# A minibinder against a tryptophan-lined face of a CAP domain protein

## The two chains and the site

The target is a CAP domain-containing protein from Rhodobacterales; the chain shown may be one domain of it.

Target sequence: MLRVLTAGIAVALCLSGCGGSSVQRVPGAPHLRASDLDEVQMNMLESVNDMRRLAGVAPVALSPELSRAAAAQAADISAQKRAWAWGSDWSSPYARIARAGYPGQLVAELYSQSFDTELETLTAWLQDEAWAESIRDPAATDLGFAFHQDASGMIWWVLTLGSRGGAAQ

The binder is a 75-residue minibinder.

Starting binder sequence: EELEEAIRERVSGGRKILERNPDDPEALFRLGQALEYLDGKPVNPSDFRRGKVSPELRERLERAARILEEREARR

Structure prediction before any mutation:
């Protein structure tokens, strides 16, 4: 992070001494992303389940399979520079969750770019009625969530909801 | 241009699947991508679950697919 952009660098003065509020929100800044991923997934899961509880529907469980599909798509739409449902290999979200080994049916896939946190992203998704309805869909039993940060610092987010009930058949 | 053509190809494949499997959710979702492209609003895959597609939604999906085909024919 240190001397990335400014020629004038005065210096790496704060490198070791300024630990107090050291987390920076600068895109592309090095941060504790591995530990952030687990916390990010749990924060999203808890927020979604809070909304589901308020709506009177059952909570969803975090699914490794759906999270793996979401991670692949987040990296893919980042490489495509396009937030949409299709992979660069023309895969649909249906094909992607099947490929990841998810045994149930797709309920929804939500995606976006920008935003620095999972909670900002959720707030933005809730502005769309169809996506907000998907988050509260009683058929959903499982959630996957992931992000990918590209070299520019842009963060690409994907959330996938699935149902092991089979009722959509 | 490239996006619209890509969606048209997905929709064409979906329509072929629907000839043999009229309620296939992924094929209906492909037509939903035409609707999303033209309307600018995301479609919800759960709306394409078996038994959930109303005649009104099916007509909207088919109309969106026809609109994309007609745009290609005019070029």
């Amino acid at each position: 992070m240190l001397r990335v952009l400014t020629a004038g660098i005065a210096v790496a003065l704060c490198l070791s001494g300024c630990g107090g509020s050291s987390v920076q929100r600068v895109p592309g800044a090095p941060h504790l992303r591995a530990s952030d991923l687990d916390e990010v997934q749990m924060n999203m899961l808890e927020s979604v389940n809070d909304m589901r509880r308020l709506a009177g529907v059952a909570p969803v469980a975090l699914s490794p399979e759906l999270s793996r599909a979401a991670a692949a798509q987040a990296a893919d739409i980042s490489a495509q520079k396009r937030a949409w449902a299709w992979g660069s290999d023309w895969s649909s979200p249906y094909a992607r969750i099947a490929r990841a080994g998810y045994p149930g049916q797709l309920v929804a896939e939500l995606y976006s770019q920008s935003f620095d946190t999972e909670l900002e992203t959720l707030t933005a998704w809730l502005q769309d009625e169809a996506w907000a309805e998907s988050i509260r869909d009683p058929a959903a039993t499982d959630l996957g969530f992931a992000f990918h940060q590209d070299a520019s610092g842009m963060i690409w987010w994907v959330l996938t909801l699935g149902s092991r009930g089979g009722a959509a058949q | 241009e490239e996006l619209e053509e890509a969606i048209r190809e997905r929709v064409s494949g979906g329509r072929k699947i629907l000839e043999r499997n009229p309620d296939d959710p992924e094929a209906l979702f492909r037509l939903g991508q035409a609707l999303e492209y033209l309307d600018g609003k995301p479609v919800n895959p759960s709306d394409f679950r078996r038994g959930k597609v109303s005649p009104e939604l099916r007509e909207r999906l088919e109309r969106a697919a026809r609109i994309l085909e007609e745009r290609e024919a005019r070029r």

Nothing here was measured: the interfaces are generated by a model, and the effects on binding are predictions from scoring them.

The target's site has three parts. Loops carry Trp84, Trp86 and Trp90, with Pro93 and Tyr94 on a helix beside them. A strand runs through Leu106, Val107, Ala108 and Glu109 to Tyr111. Beyond it lie Ala130, Trp131 and Ser134 on another helix, and the acidic Asp128 and Asp137 in loops.

In the starting design, binder helix 1 meets the tryptophans through Leu3, Ala6, Ile7 and Arg10. Helix 2 adds Phe29, Arg30 and Gln33, while a loop from Pro42 to Arg49 covers the strand and the acidic side. Each design below changes the best design so far.

## The binder loop and the middle of helix 2

Would the Ser46Leu, Phe48Asp, Arg49His variant bind the target better or worse than the starting design?

Prediction: far worse than the reference, so the starting design stays the best so far. All three residues sit in the binder loop. Ser46 pairs backbone to backbone with target Val107 and hydrogen-bonds to Asp137, Arg49 forms a salt bridge with Asp137, and Phe48 only grazes Tyr94. With the mutations, the model cannot place the binder reliably, so there are no new contacts to read. Leu46 cannot offer a polar side chain to Asp137, which may contribute, but the three changes cannot be separated.

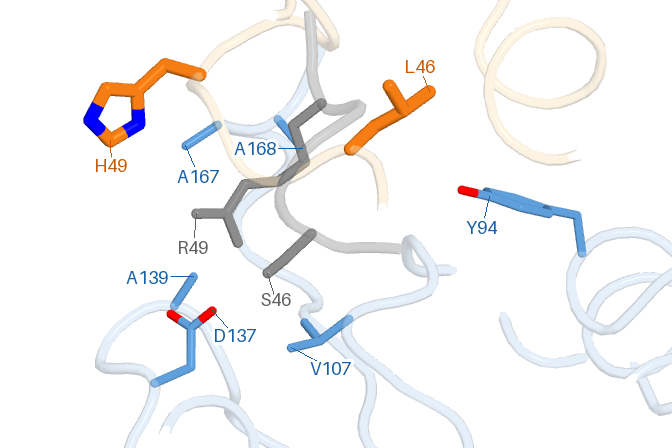
Ser46Leu and Arg49His near target Val107 and Asp137, with the variant laid onto the earlier design's pose; old side chains are gray, new ones orange and target residues blue. These views use one predicted model apiece and draw its polar contacts as dashes; the text counts only contacts that most of the models share.

Explain how Gln33Asp changes binding to the target.

Prediction: it erodes binding severely, and Gln33 is kept. This residue lies on helix 2, where Gln33 rests against target Trp86. With Asp33 the model again settles on no dependable placement. A plausible inference is that a short, negatively charged side chain is a poor partner for the broad, largely nonpolar face of a tryptophan.

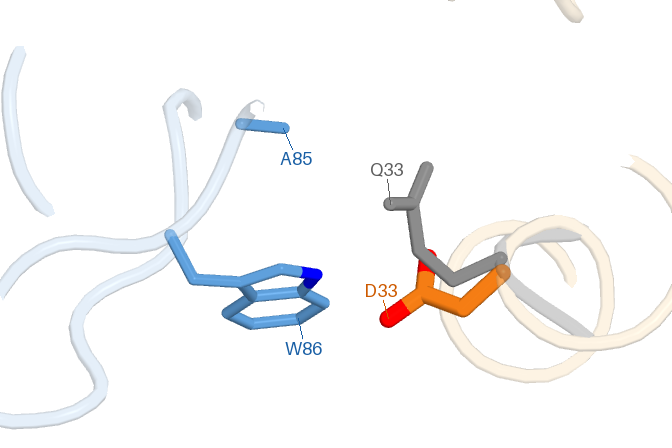
Gln33Asp beside target Ala85 and Trp86, with the variant laid onto the earlier design's pose.

Is the combination Ala6Gly, Gln33Met, Pro45Val deleterious to binding of the target?

Prediction: no, it is advantageous, and all three mutations are carried forward. On helix 2, Met33 touches Trp84, Trp86 and Trp90, where Gln33 reached only Trp86. In the loop, Val45 keeps Pro45's contacts with Leu106 and Ala108. On helix 1, Gly6 gives up most of Ala6's contact, yet its neighbors Leu3 and Ile7 both gain Trp90. Arg10 loses Trp86, and Glu26 loses Ser92. Met33's long nonpolar side chain suits the tryptophans, but this design does not show which mutation brings the gain.

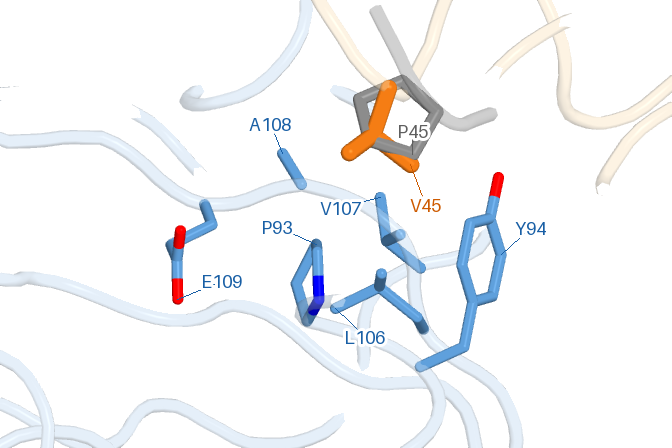
Pro45Val against target Leu106, Val107 and Ala108.

## The Tyr94 edge and the helix 1 side of Trp90

Would the Glu26Asp variant bind the target better or worse than the best design so far?

Prediction: far worse than the reference, so Glu26 stays. Residue 26 is on helix 2, beside target Tyr94. Asp26 keeps that contact and even adds a hydrogen bond to Ser92, but the whole binder shifts. Met33 loses Trp84, and Glu36 loses both Trp84 and its hydrogen bond to Tyr111. Asp holds its charge closer to the helix than Glu does, which may favor the altered pose; the local contacts alone would not foretell so large a drop.

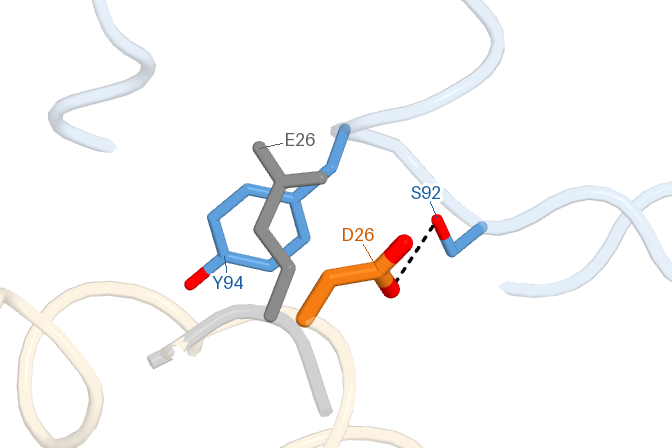
Glu26Asp near target Ser92 and Tyr94, with the old binder laid onto the new pose.

Explain how Arg10Gln changes binding to the target.

Prediction: it boosts binding, and Gln10 joins the best design so far. Residue 10 is on helix 1 and lies against Trp90 both before and after the mutation. Elsewhere, Arg30 gains contact with Trp86 and a hydrogen bond to the backbone of Trp90, while Ser46 loses a hydrogen bond to Ser134. It may be that Trp90 needs no charged partner at this point, but the contacts do not settle where the gain comes from.

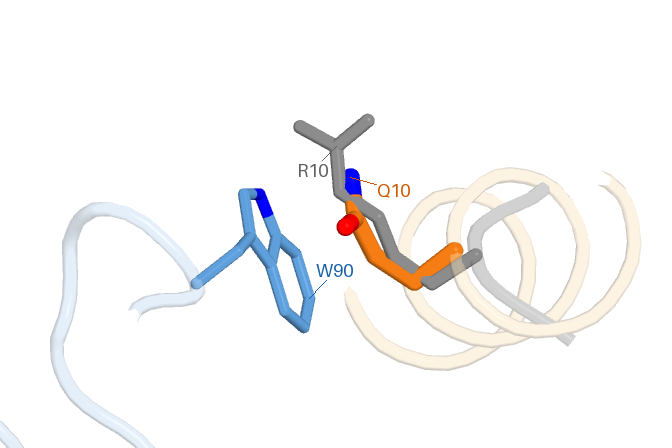
Arg10Gln beside target Trp90.

## The strand, the tryptophans and the Trp131 corner

Is Val45Gln deleterious to binding of the target?

Prediction: yes, strongly deleterious, so Val45 remains. In the loop over the target strand, Val45 rests on Leu106 and Ala108. Gln45 keeps Leu106 but exchanges Ala108 for Glu109, where it also hydrogen-bonds to the backbone. Leu3, on helix 1, loses Trp90. The likely reason is that a polar side chain fits this nonpolar patch poorly, and the new hydrogen bond does not make up for it.

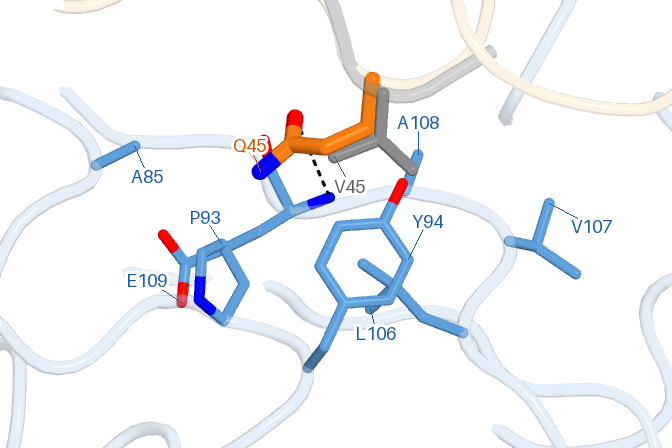
Val45Gln over target Leu106, Ala108 and Glu109.

Would the Met33Lys variant bind the target better or worse than the best design so far?

Prediction: far worse than the reference, and Met33 is kept. Met33 touches Trp84, Trp86 and Trp90 together; Lys33 holds only Trp86. Around it, Leu3 loses Trp90, Ile7 loses Trp84 and Arg30 loses Trp86. Gln10 gains Trp86, Pro25 gains Tyr94 and Glu26 gains Ser92, without rescuing the prediction. A charged side chain probably pays a price for leaving water to sit among these rings. Here Met33 is tested alone, which supports a role for it in the earlier three-mutation gain.

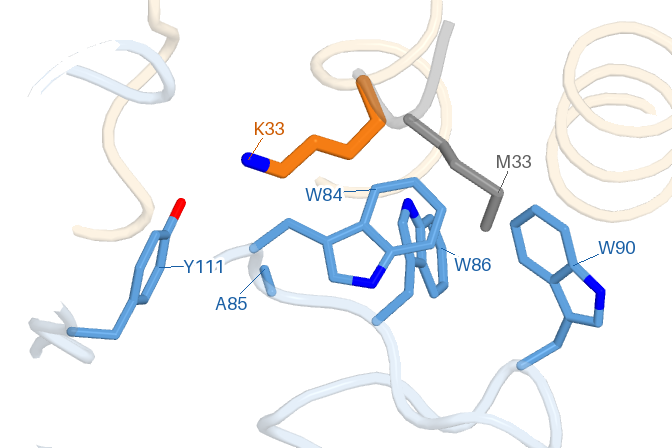
Met33Lys among target Trp84, Trp86 and Trp90.

Explain how Asn44His changes binding to the target.

Prediction: it boosts binding, and His44 is carried forward. Residue 44 is in the loop, at the corner formed by Ala130 and Trp131. Asn44 touches both and hydrogen-bonds to Trp131. His44 keeps the two contacts, gives up that hydrogen bond, and instead contacts and hydrogen-bonds to Asp128. Pro42 loses Tyr111. His is larger and aromatic yet still polar, so it can plausibly serve the tryptophan and the acid at once.

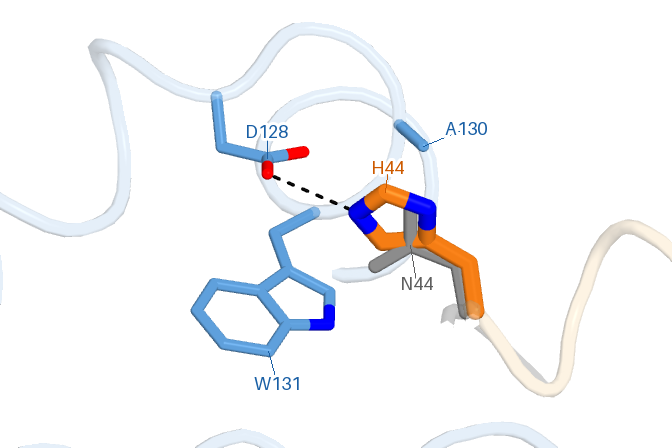
Asn44His beside target Asp128, Ala130 and Trp131.

## Helix 2 over Tyr94 and Trp86, and the loop again

Is Glu26Val deleterious to binding of the target?

Prediction: no, it is neutral, and the best design so far keeps Glu26. Val26 lies against Tyr94 just as Glu26 does, and Glu36 gains a hydrogen bond to the backbone of Ala85. The contact with Tyr94 apparently does not depend on a charge at this position.

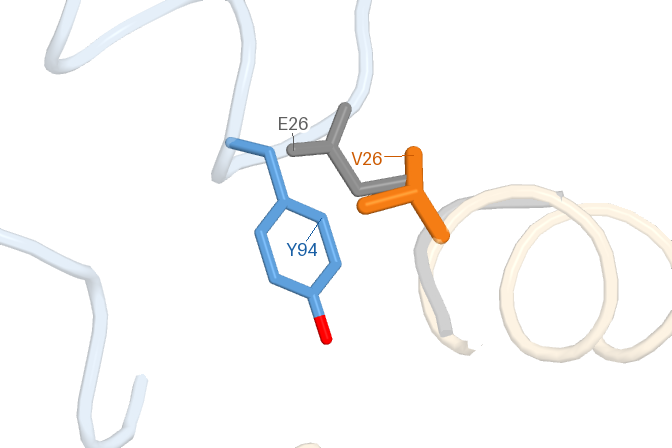
Glu26Val beside target Tyr94.

Would the Gly6Phe, His44Phe, Arg49Lys variant bind the target better or worse than the best design so far?

Prediction: far worse than the reference, so none of the three is kept. Phe6 makes fuller contact with Trp90 than Gly6 does. Phe44 keeps Trp131 and adds Tyr111, but loses Ala130 and Asp128, including the hydrogen bond. Lys49 preserves the salt bridge with Asp137 and adds a hydrogen bond to Ser134. The binder also shifts: Ile7 loses Trp84, Arg30 loses its hydrogen bond to Trp90's backbone, and Glu36 loses the one to Tyr111. A bulky Phe6 might push helix 1 away, but the blame cannot be assigned.

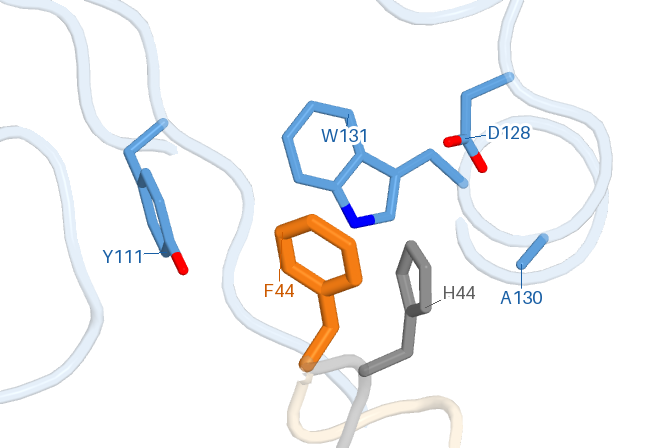
His44Phe near target Tyr111, Asp128 and Trp131.

Explain how Glu26Met changes binding to the target.

Prediction: it leaves binding about as it is, and Glu26 stays. Met26 maintains the contact with Tyr94, and nothing else at the interface changes. As with Val26, a nonpolar side chain seems to serve as well as Glu at this edge.

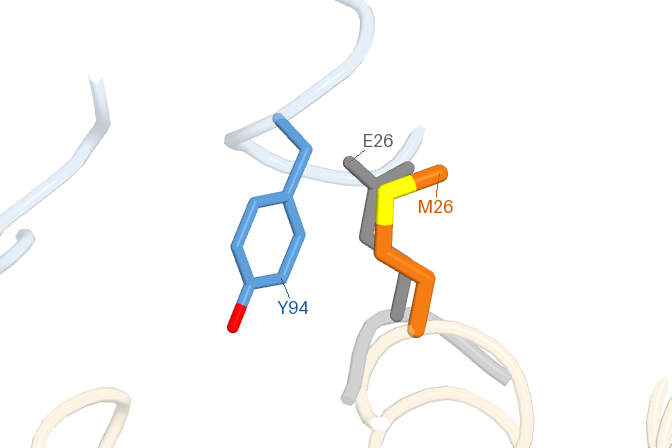
Glu26Met beside target Tyr94.

Is Arg30Met deleterious to binding of the target?

Prediction: no, it is neutral, and the best design so far retains Arg30. On helix 2, Arg30 rests against Trp86 and hydrogen-bonds to the backbone of Trp90. Met30 has only a marginal touch on Trp86 and no hydrogen bond, and the distant Arg49 loses its salt bridge with Asp137. The contacts do not explain why such losses cost so little.

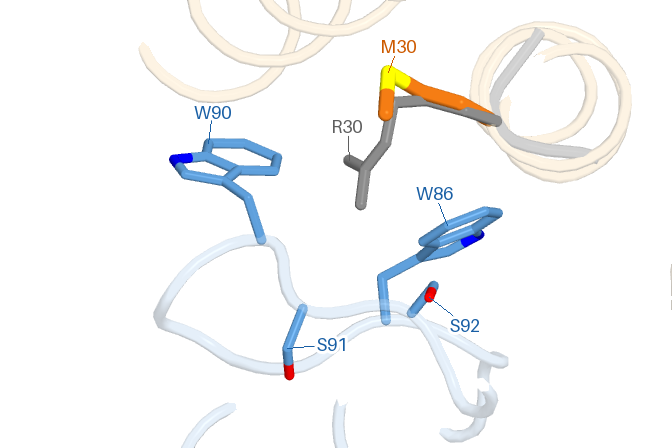
Arg30Met near target Trp86 and Trp90.

Would the Arg30Glu variant bind the target better or worse than the best design so far?

Prediction: neither; about the same, so Arg30 is again kept. Glu30 reverses the charge, loses the hydrogen bond to Trp90's backbone and scarcely meets Trp86. Together with Met30, this suggests that Arg30's contacts add little to the predicted binding.

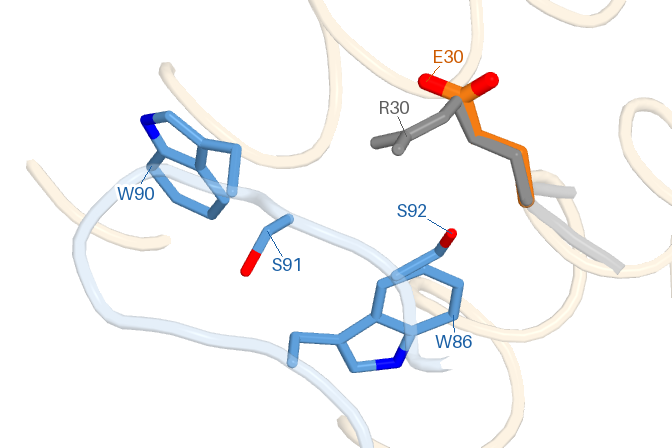
Arg30Glu near target Trp86 and Trp90.

## Phe29 and the packing of both helices

Explain how Glu26His, Phe29Lys, Glu36Arg changes binding to the target.

Prediction: it erodes binding severely, and the best design so far is unchanged. All three residues are on helix 2. Glu26 touches Tyr94; Phe29 fills the space between Ala85, Trp86, Pro93 and Tyr94; Glu36 contacts Trp84 and hydrogen-bonds to Tyr111. After the mutations, the model offers no placement worth trusting. Putting a charge in place of Phe29's nonpolar ring is a likely contributor, though the three are not separated here.

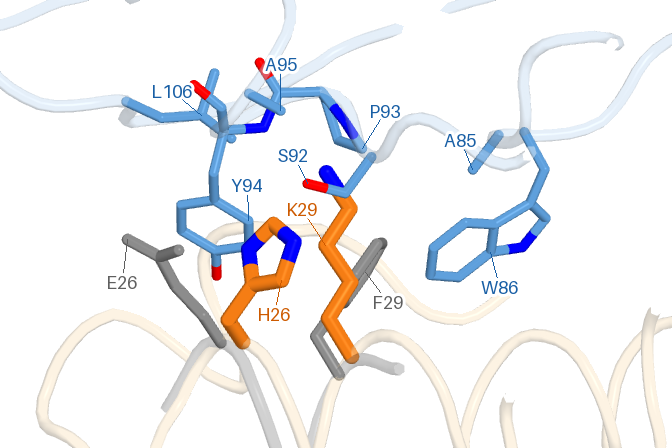
Glu26His and Phe29Lys near target Trp86, Pro93 and Tyr94, with the variant laid onto the earlier design's pose.

Is Phe29Asn deleterious to binding of the target?

Prediction: yes, deleterious, though not among the most severe drops, and Phe29 stays. Asn29 still reaches Trp86 and Tyr94 but loses Ala85 and Pro93, and Val45 loses Val107. With the residue changed alone, the natural inference is that a small polar side chain cannot fill the nonpolar space that Phe29 occupies.

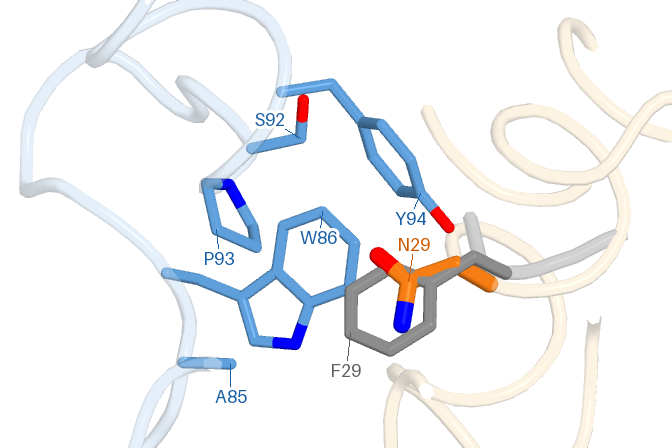
Phe29Asn near target Ala85, Trp86, Pro93 and Tyr94.

Would the Ile7Leu, Glu26Met, Tyr37Asp variant bind the target better or worse than the best design so far?

Prediction: far worse than the reference, so none is adopted. On helix 1, Leu7 keeps Trp90 but loses Trp84. On helix 2, Met26 still meets Tyr94, and Asp37 trades Tyr37's faint contact with Arg82 and Trp84 for a salt bridge with Arg82. Val45 gains Tyr94, but Leu3 loses Trp84, Phe29 loses Ala85 and Arg30 loses Trp86. Glu26Met alone is predicted neutral, so the harm more likely comes from the other two mutations or from the combination.

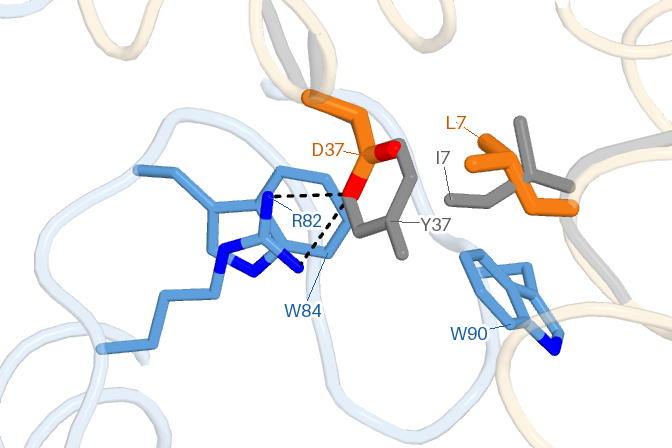
Ile7Leu and Tyr37Asp near target Arg82, Trp84 and Trp90.

## The assembled interface

The best design overall is the one completed by Asn44His. It carries Ala6Gly, Arg10Gln, Gln33Met, Asn44His and Pro45Val, and is predicted to bind far better than the starting design.

Final binder sequence: EELEEGIREQVSGGRKILERNPDDPEALFRLGMALEYLDGKPVHVSDFRRGKVSPELRERLERAARILEEREARR

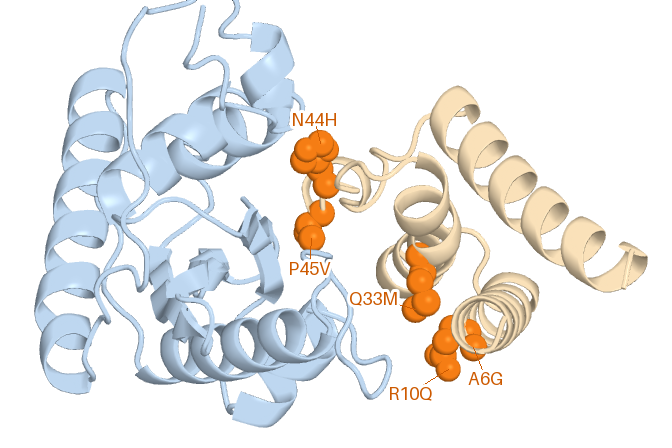
The whole final complex, with the target pale blue, the binder pale orange and the side chains that differ from the start shown as orange spheres.

## What this target wants from a binder

The predictions favor a nonpolar core over the tryptophans. Position 33 matters most clearly: a long, nonpolar Met is favored, while Lys there, and Asp in the starting design, are strongly disfavored. Position 29 wants a large aromatic such as Phe against Ala85, Trp86, Pro93 and Tyr94. Leu3 and Ile7 complete this surface from helix 1, though no design tests either alone.

Over the strand, position 45 favors a compact nonpolar residue; Val serves, and Gln is strongly disfavored despite its hydrogen bond. At the Trp131 corner, position 44 favors His, which meets both the ring and Asp128. Phe44 appears only in a failing combination, so its own effect is unknown.

Other positions are more permissive. Position 10 favors Gln over Arg. Position 26 accepts Glu, Val or Met, but not Asp, and position 30 accepts Arg, Met or Glu. Arg49's salt bridge with Asp137 is reasonable to keep, yet its value is uncertain, since the Arg30Met design loses it at no predicted cost.

The broad lesson is to avoid placing polar or charged side chains in the nonpolar core, and not to assume that one added hydrogen bond or salt bridge will repay lost packing.